# Side-chain swaps in a minibinder against aromatic ring hydroxylase

The binder covered a surface of aromatic ring hydroxylase made of several loops, short stretches of helix and the end of the target chain, where hydrophobic side chains lay among charged ones. All structures and binding effects described here were computed rather than measured, and they could be mistaken.

Target sequence: MMVSKETVMEQLKEIIDPEVGVNIVDMGLIYEVKIEEENVDVEMTLTSPSCPAGPQLVNGSQAVVQQLDGVESVNVHVVWEPRWTPELMSEDAKDELGIF

Starting binder sequence: PSDAERLQILADILQTMKEQVTVALENMFRDARNKGLHKDERALRRGQKEANKEVFLKHADRLKELATPEEYDYILLKFFIAAARVFRRLLAIN

Predicted complex (target, then binder):
Amino acid sequence: MMVSKETVMEQLKEIIDPEVGVNIVDMGLIYEVKIEEENVDVEMTLTSPSCPAGPQLVNGSQAVVQQLDGVESVNVHVVWEPRWTPELMSEDAKDELGIF
Amino acid sequence: PSDAERLQILADILQTMKEQVTVALENMFRDARNKGLHKDERALRRGQKEANKEVFLKHADRLKELATPEEYDYILLKFFIAAARVFRRLLAIN
């Protein structure tokens, strides 16, 4: 019945940051996933406050998590602390972008 | 400089970095082909990182001087994105 954080994180990998070409999980944009029964709360950030893809990423994240079995409600919200830095990217994402 | 002037300077630096890394990556692929390493993905990824670092080091001090930490990280992200797009394009036609 209750979805796992692991399943939610795997589903969020479907969402690609259109400016980067890397999924938002590998970007390090997902700070927290809180699950209470069938209610999922996702805390995420963006690469900057002026990111034009922000609404697209938030809405897309909500939609893909909502599709999961055992999920009744989804809230995706943006936080700015701690601010995102490239250090939060996975090693695979860093290698893909040629970050040294 | 005014805030507008500062932001324009940062944009110009980023554009210069994009131009310089394109040349550096083109040279890297040519060098790899001349050495028979153009099908060695590990060698090409090393070259990608070396080219990116070369260009970054030319501009890093100026970027740190002018950009806020947030702007600096965002500009570097934009640089790496642009460089990766060039790398993928060159790889595809390699």
């Amino acid at each position: 019945m209750m979805v796992s954080k692991e399943t939610v994180m795997e589903q969020l990998k479907e969402i690609i940051d259109p400016e980067v070409g890397v999924n938002i999980v590998d970007m390090g944009l997902i700070y927290e996933v809180k699950i209470e029964e069938e209610n999922v709360d996702v805390e995420m950030t963006l690469t900057s406050p002026s990111c034009p893809a922000g609404p697209q990423l938030v809405n897309g994240s909500q939609a893909v998590v909502q599709q999961l079995d055992g999920v009744e409600s989804v809230n995706v919200h943006v936080v700015w602390e701690p601010r995102w830095t490239p250090e939060l990217m996975s090693e695979d994402a860093k290698d893909e972008l040629g970050i040294f | 400089p005014s805030d507008a002037e500062r932001l324009q300077i940062l944009a110009d630096i980023l554009q210069t970095m994009k131009e310089q890394v394109t040349v550096a990556l083109e040279n890297m692929f040519r060098d790899a082909r001349n050495k028979g390493l153009h099908k060695d993905e590990r060698a090409l990824r090393r070259g990608q990182k070396e080219a990116n670092k070369e260009v970054f080091l030319k501009h890093a001090d100026r970027l740190k001087e002018l950009a806020t930490p947030e702007e600096y990280d965002y500009i570097l992200l934009k640089f790496f994105i642009a460089a990766a797009r060039v790398f993928r394009r060159l790889l595809a036609i390699n």

The 94-residue binder met this surface with its second and third helices. Helix 2 ran along the target's terminal segment, D95 to F100. Helix 3 shared that segment and also reached target E19, V20, T47, R83, W84 and P86. Each candidate carried one swap and was compared with the current lead, initially the starting design.

## Candidate 1: F80→N

The model suggested that F80→N left affinity for the target far lower than before. From helix 3, the phenylalanine had rested against target G98, I99 and F100, whereas asparagine reached only I99. A small polar amide was probably a poor replacement for a ring covering this hydrophobic stretch. The swap was dropped.

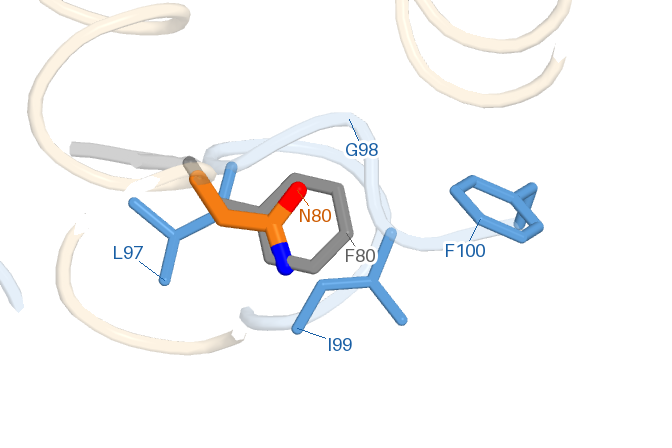
Binder swap F80→N, with the old side chain in gray, the new one in orange and target L97, G98, I99 and F100 in blue. In every panel, a dashed line is a polar contact in that particular model; a bond that most other predictions lack is treated as absent in the text.

## Candidate 2: F56→V

Introducing F56→V into helix 2 kept predicted affinity about the same. Both side chains touched target F100, so a smaller hydrophobic group appeared sufficient here. The current lead retained F56.

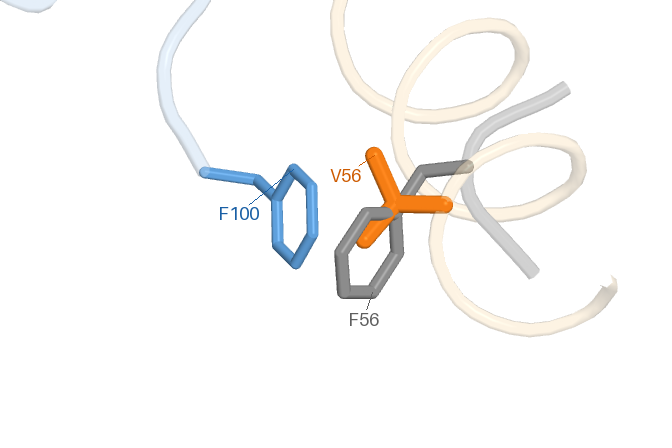
Binder swap F56→V beside target F100.

## Candidate 3: L77→S

The prediction marked L77→S as probably a worse binder. Leucine on helix 3 had nestled against target T47 and W84, while serine only grazed W84 and P86. Binder D73 also lost its contact with target P86, although binder F80 gained one with target L97. Serine was likely too short and polar to fill the space, and L77 stayed.

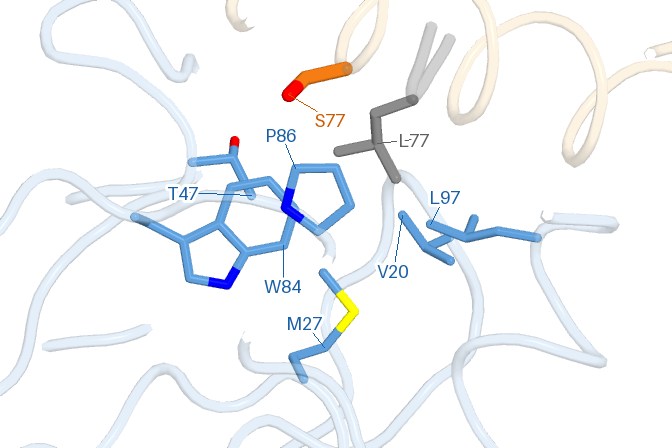
Binder swap L77→S among target V20, M27, T47, W84, P86 and L97.

## Candidate 4: N52→Y

The N52→Y variant's modelled affinity seemed far lower than that of the current lead. Asparagine on helix 2 had hydrogen-bonded to the backbone of target G98 and touched F100. Tyrosine bonded to the backbone of target L97 instead, lying against G98 and F100. The contacts alone did not explain so large a drop, though the compact amide may have fitted this backbone better than a long, rigid phenol could. N52 was kept.

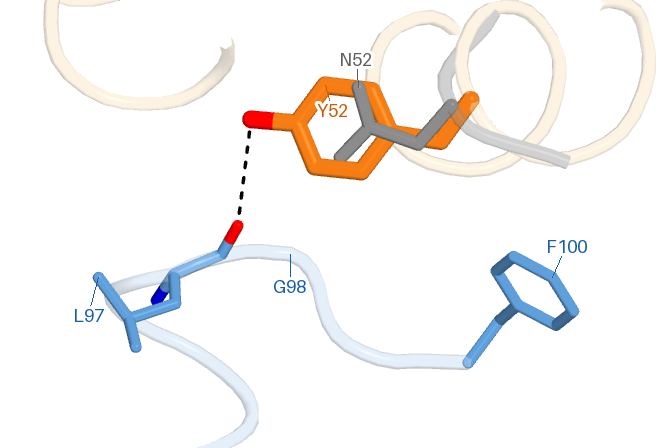
Binder swap N52→Y with target L97, G98 and F100.

## Candidate 5: K49→M

If K49→M were made, the model indicated, binding would probably be severely compromised. Lysine on helix 2 had formed a salt bridge with target D95 and leaned on G98. The variant could not be placed reliably on the target, so its contacts were unknown. Methionine is similar in size but uncharged, which made loss of the salt bridge a plausible cause. The swap was set aside.

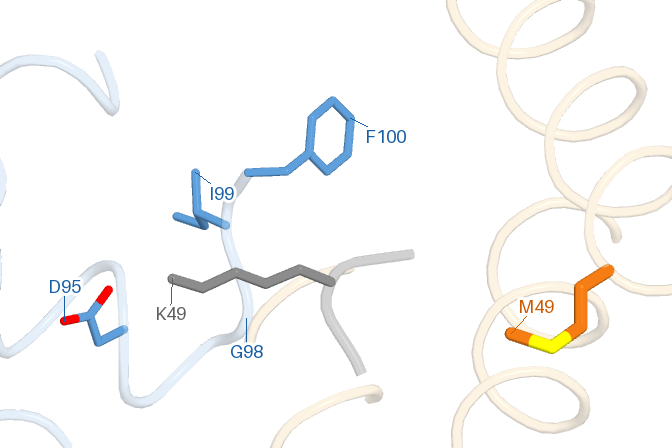
The K49→M variant laid onto the earlier design's pose, near target D95, G98, I99 and F100.

## Candidate 6: K53→R

The model suggested that K53→R left affinity about where it was. Either residue at this helix 2 position lay against target F100, presumably because both offer a long chain for the ring to rest on. The current lead did not change.

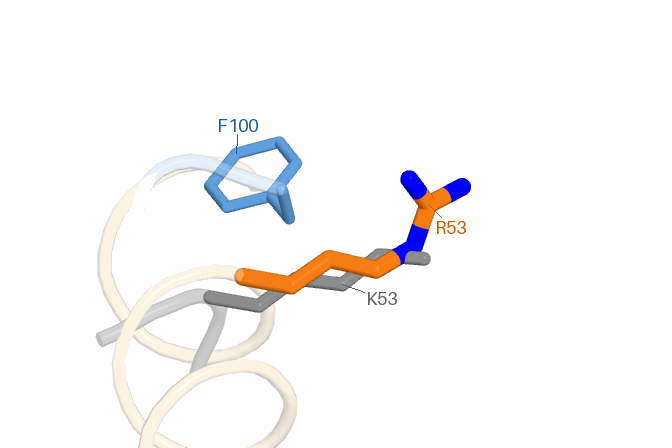
Binder swap K53→R next to target F100.

## Candidate 7: K78→R

Introducing K78→R into helix 3 roughly preserved computed affinity. Arginine maintained the salt bridge that lysine had made with target E19, and the two positive groups appeared interchangeable. K78 remained.

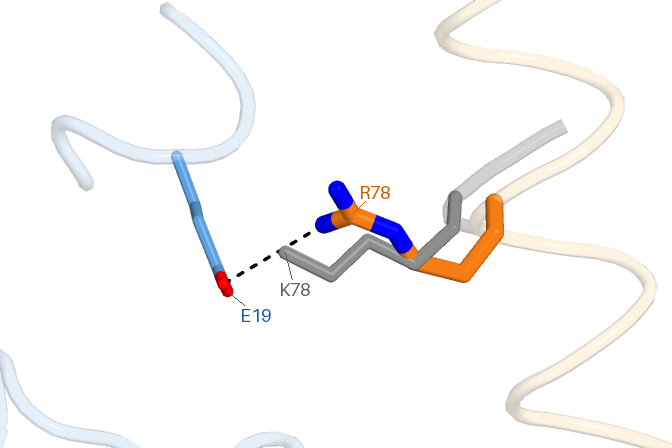
Binder swap K78→R with target E19.

## Candidate 8: F80→M

F80→M came out of the calculation as probably a worse binder. Methionine kept the ring's contacts with target G98, I99 and F100 and added L97, so reaching more residues did not mean a better fit. The penalty was smaller than with asparagine, suggesting that hydrophobicity helped at this helix 3 position and that a flat, rigid ring helped further. F80 was retained.

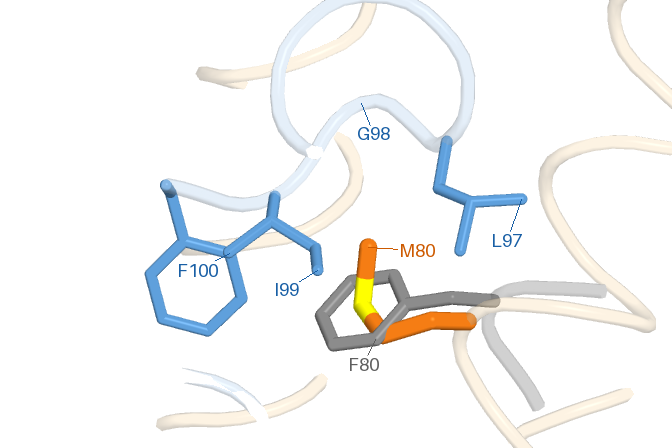
Binder swap F80→M alongside target L97, G98, I99 and F100.

## Candidate 9: I81→V

Compared with the current lead, the I81→V variant seemingly had higher predicted affinity. Isoleucine on helix 3 had touched target E19 and V20. Valine touched target V20 and L97, and binder L77 now reached V20 as well. Removing one carbon while keeping a branched hydrophobic side chain may have let the helix settle more snugly against the loop. This candidate became the current lead.

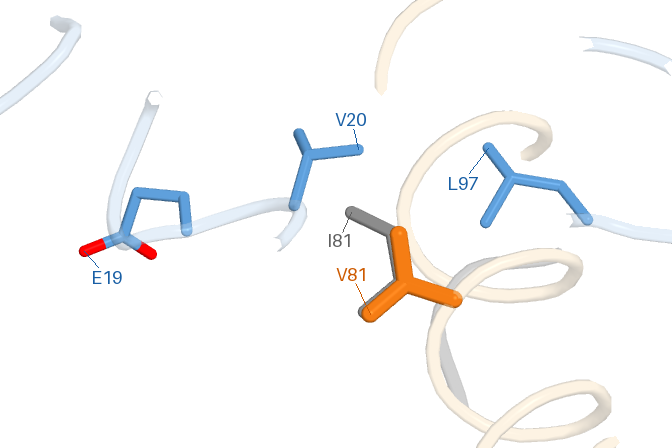
Binder swap I81→V near target E19, V20 and L97.

## Candidate 10: Y74→Q

If Y74→Q were made, binding would be expected to improve. Tyrosine on helix 3 had rested against target S48, whereas glutamine hydrogen-bonded to the backbone of target T47. A flexible amide probably suited the loop's polar backbone better than a bulky ring. The salt bridge between binder K78 and target E19 disappeared, which suggested it was dispensable. Q74 joined V81 in the current lead.

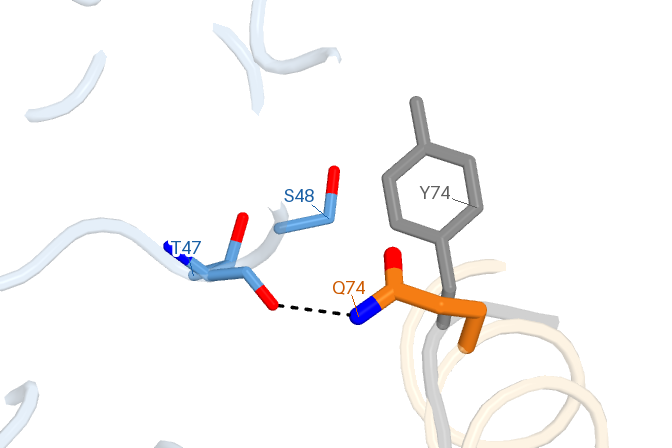
Binder swap Y74→Q beside target T47 and S48.

## Candidate 11: L76→F

The model suggested that L76→F left affinity higher than before. Leucine on helix 3 had made no lasting contact with the target, but phenylalanine reached target P86 and I99, and binder L57 came against target F100.

Meanwhile, binder R45 lost its salt bridge and backbone hydrogen bond to target E96, and binder N52 no longer touched target F100. The added hydrophobic contact apparently outweighed those losses. F76 was carried forward with Q74 and V81.

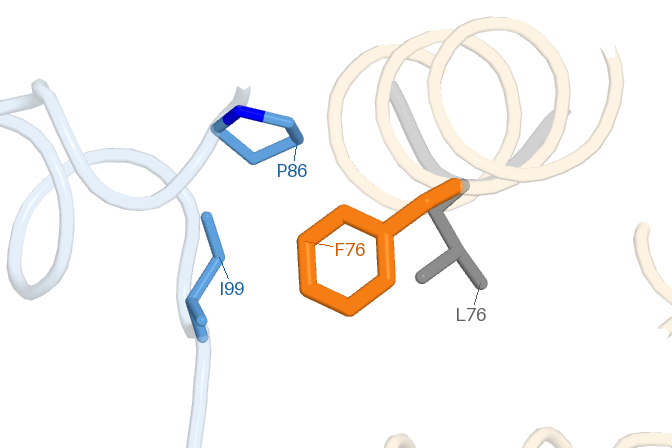
Binder swap L76→F with target P86 and I99.

## Candidate 12: F76→Y

Introducing F76→Y held predicted affinity about level. Tyrosine met target P86 and I99 just as phenylalanine had, so the ring seemed to be the useful part and the hydroxyl merely tolerated. The current lead kept F76.

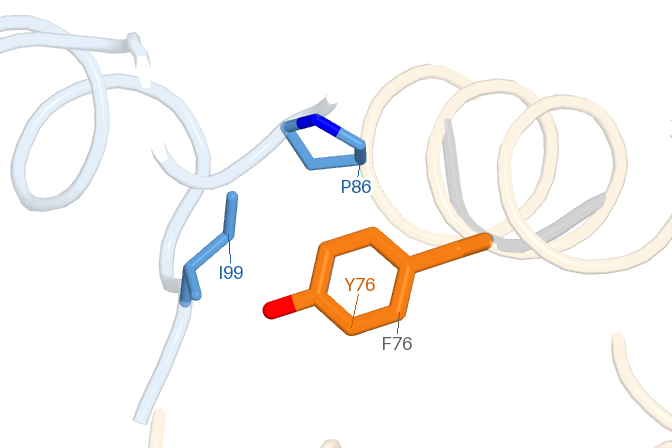
Binder swap F76→Y near target P86 and I99.

## Candidate 13: Q48→M

The prediction marked Q48→M as probably a neutral change. Both side chains lay against target G98 from helix 2. Binder R45 regained its salt bridge with target E96, and binder K49 pressed against target D95, without evident benefit. The amide at this position appeared unnecessary, but with nothing gained, Q48 stayed.

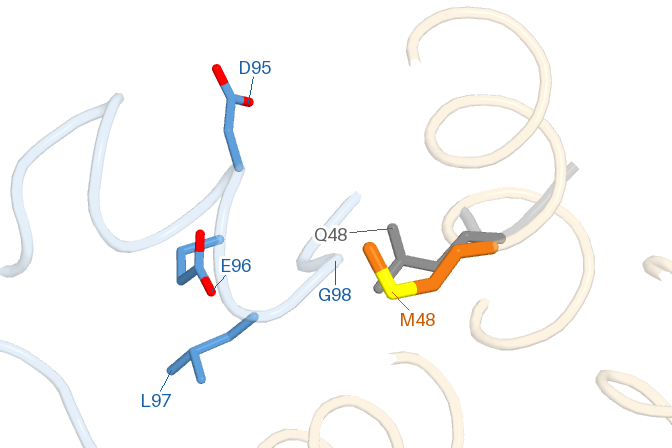
Binder swap Q48→M alongside target D95, E96, L97 and G98.

## Candidate 14: R88→K

The R88→K variant's computed affinity seemed much the same as the current lead's. Lysine preserved the salt bridge from helix 3 to target E96, suggesting that either positive group served. Binder R45 recovered both its salt bridge and its backbone hydrogen bond to that glutamate, again with no clear advantage. The swap was not adopted.

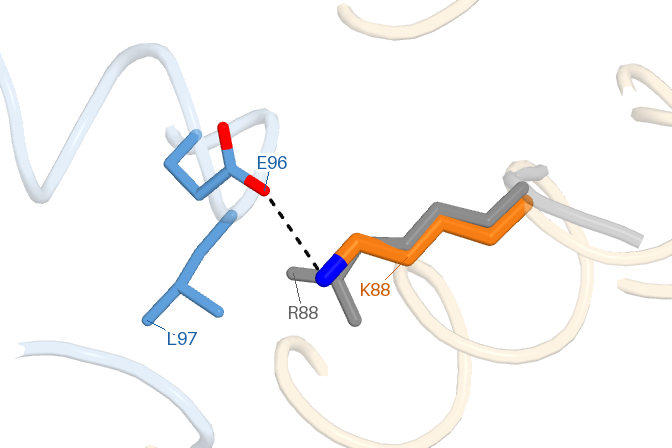
Binder swap R88→K beside target E96 and L97.

## Candidate 15: F56→W

If F56→W were made, modelled binding would probably be little affected. Tryptophan kept the contact from helix 2 to target F100, while neighbouring binder L57 lost its own. Together with the earlier valine result, this pointed to a position that accepted hydrophobic groups of very different sizes. F56 remained.

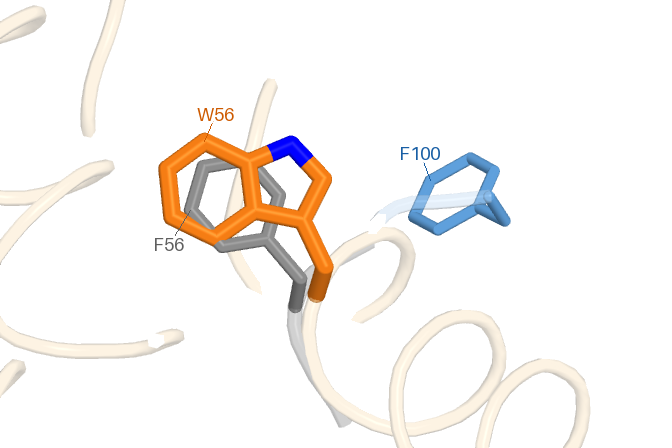
Binder swap F56→W with target F100.

## Candidate 16: G47→L

The model suggested that G47→L left affinity essentially where it was. Neither residue at this helix 2 position engaged the target consistently, although binder K49 gained close contact with target D95. Leucine generally favors a helix more than glycine does, but no benefit showed here, and G47 was kept.

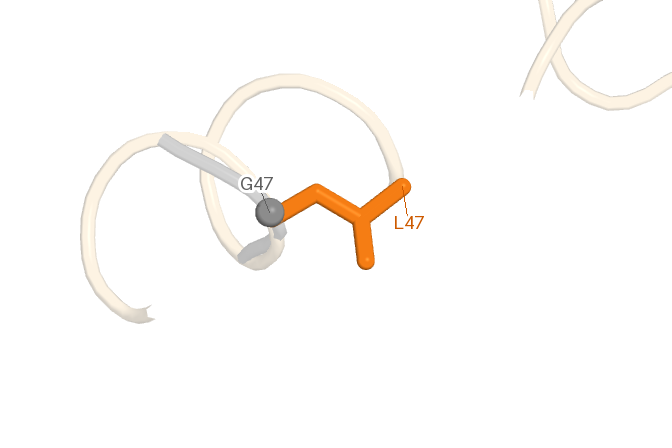
Binder swap G47→L, with no target residue near enough to be drawn.

## The design with Y74→Q, L76→F and I81→V

The best design of the series combined Y74→Q, L76→F and I81→V, all on helix 3. It was predicted to bind far better than the starting design, and its interface was modelled with confidence.

Final binder sequence: PSDAERLQILADILQTMKEQVTVALENMFRDARNKGLHKDERALRRGQKEANKEVFLKHADRLKELATPEEYDQIFLKFFVAAARVFRRLLAIN

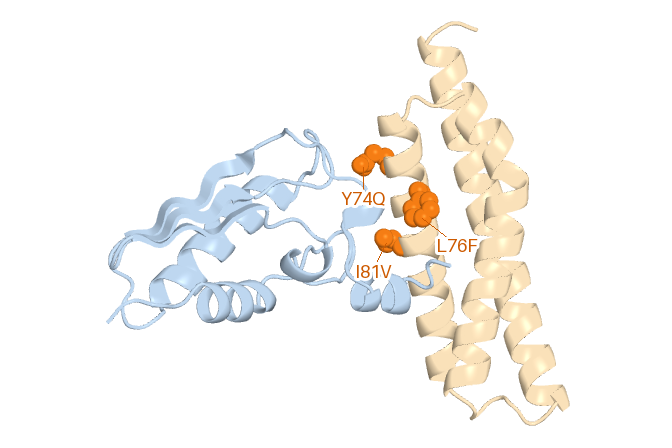
The whole final complex, with the target in pale blue, the binder in pale orange and the side chains changed by Y74→Q, L76→F and I81→V as orange spheres.

## What the predictions favored for this target

The predictions favored a closely fitted hydrophobic face on binder helix 3. This meant phenylalanine at 80 against target G98, I99 and F100, and phenylalanine or tyrosine at 76 against target P86 and I99. It also meant leucine at 77 against target V20, T47 and W84, and the compact valine at 81 beside target V20.

Around that face, they favored amides able to hydrogen-bond to the target's backbone, with binder N52 meeting target G98 and binder Q74 meeting target T47. A positive charge at binder 49, opposite target D95, appeared important, whereas the salt bridges from binder R45 and K78 seemed expendable. Binder positions 53, 78 and 88 accepted either lysine or arginine, 56 accepted small or large hydrophobic groups, and 47 and 48 tolerated the swaps tried.

The choices to avoid, by these predictions, were small polar residues at binder 77 or 80, methionine in place of the ring at 80 or the charge at 49, and a bulky tyrosine at 52 or 74, where an amide suited the target's backbone better.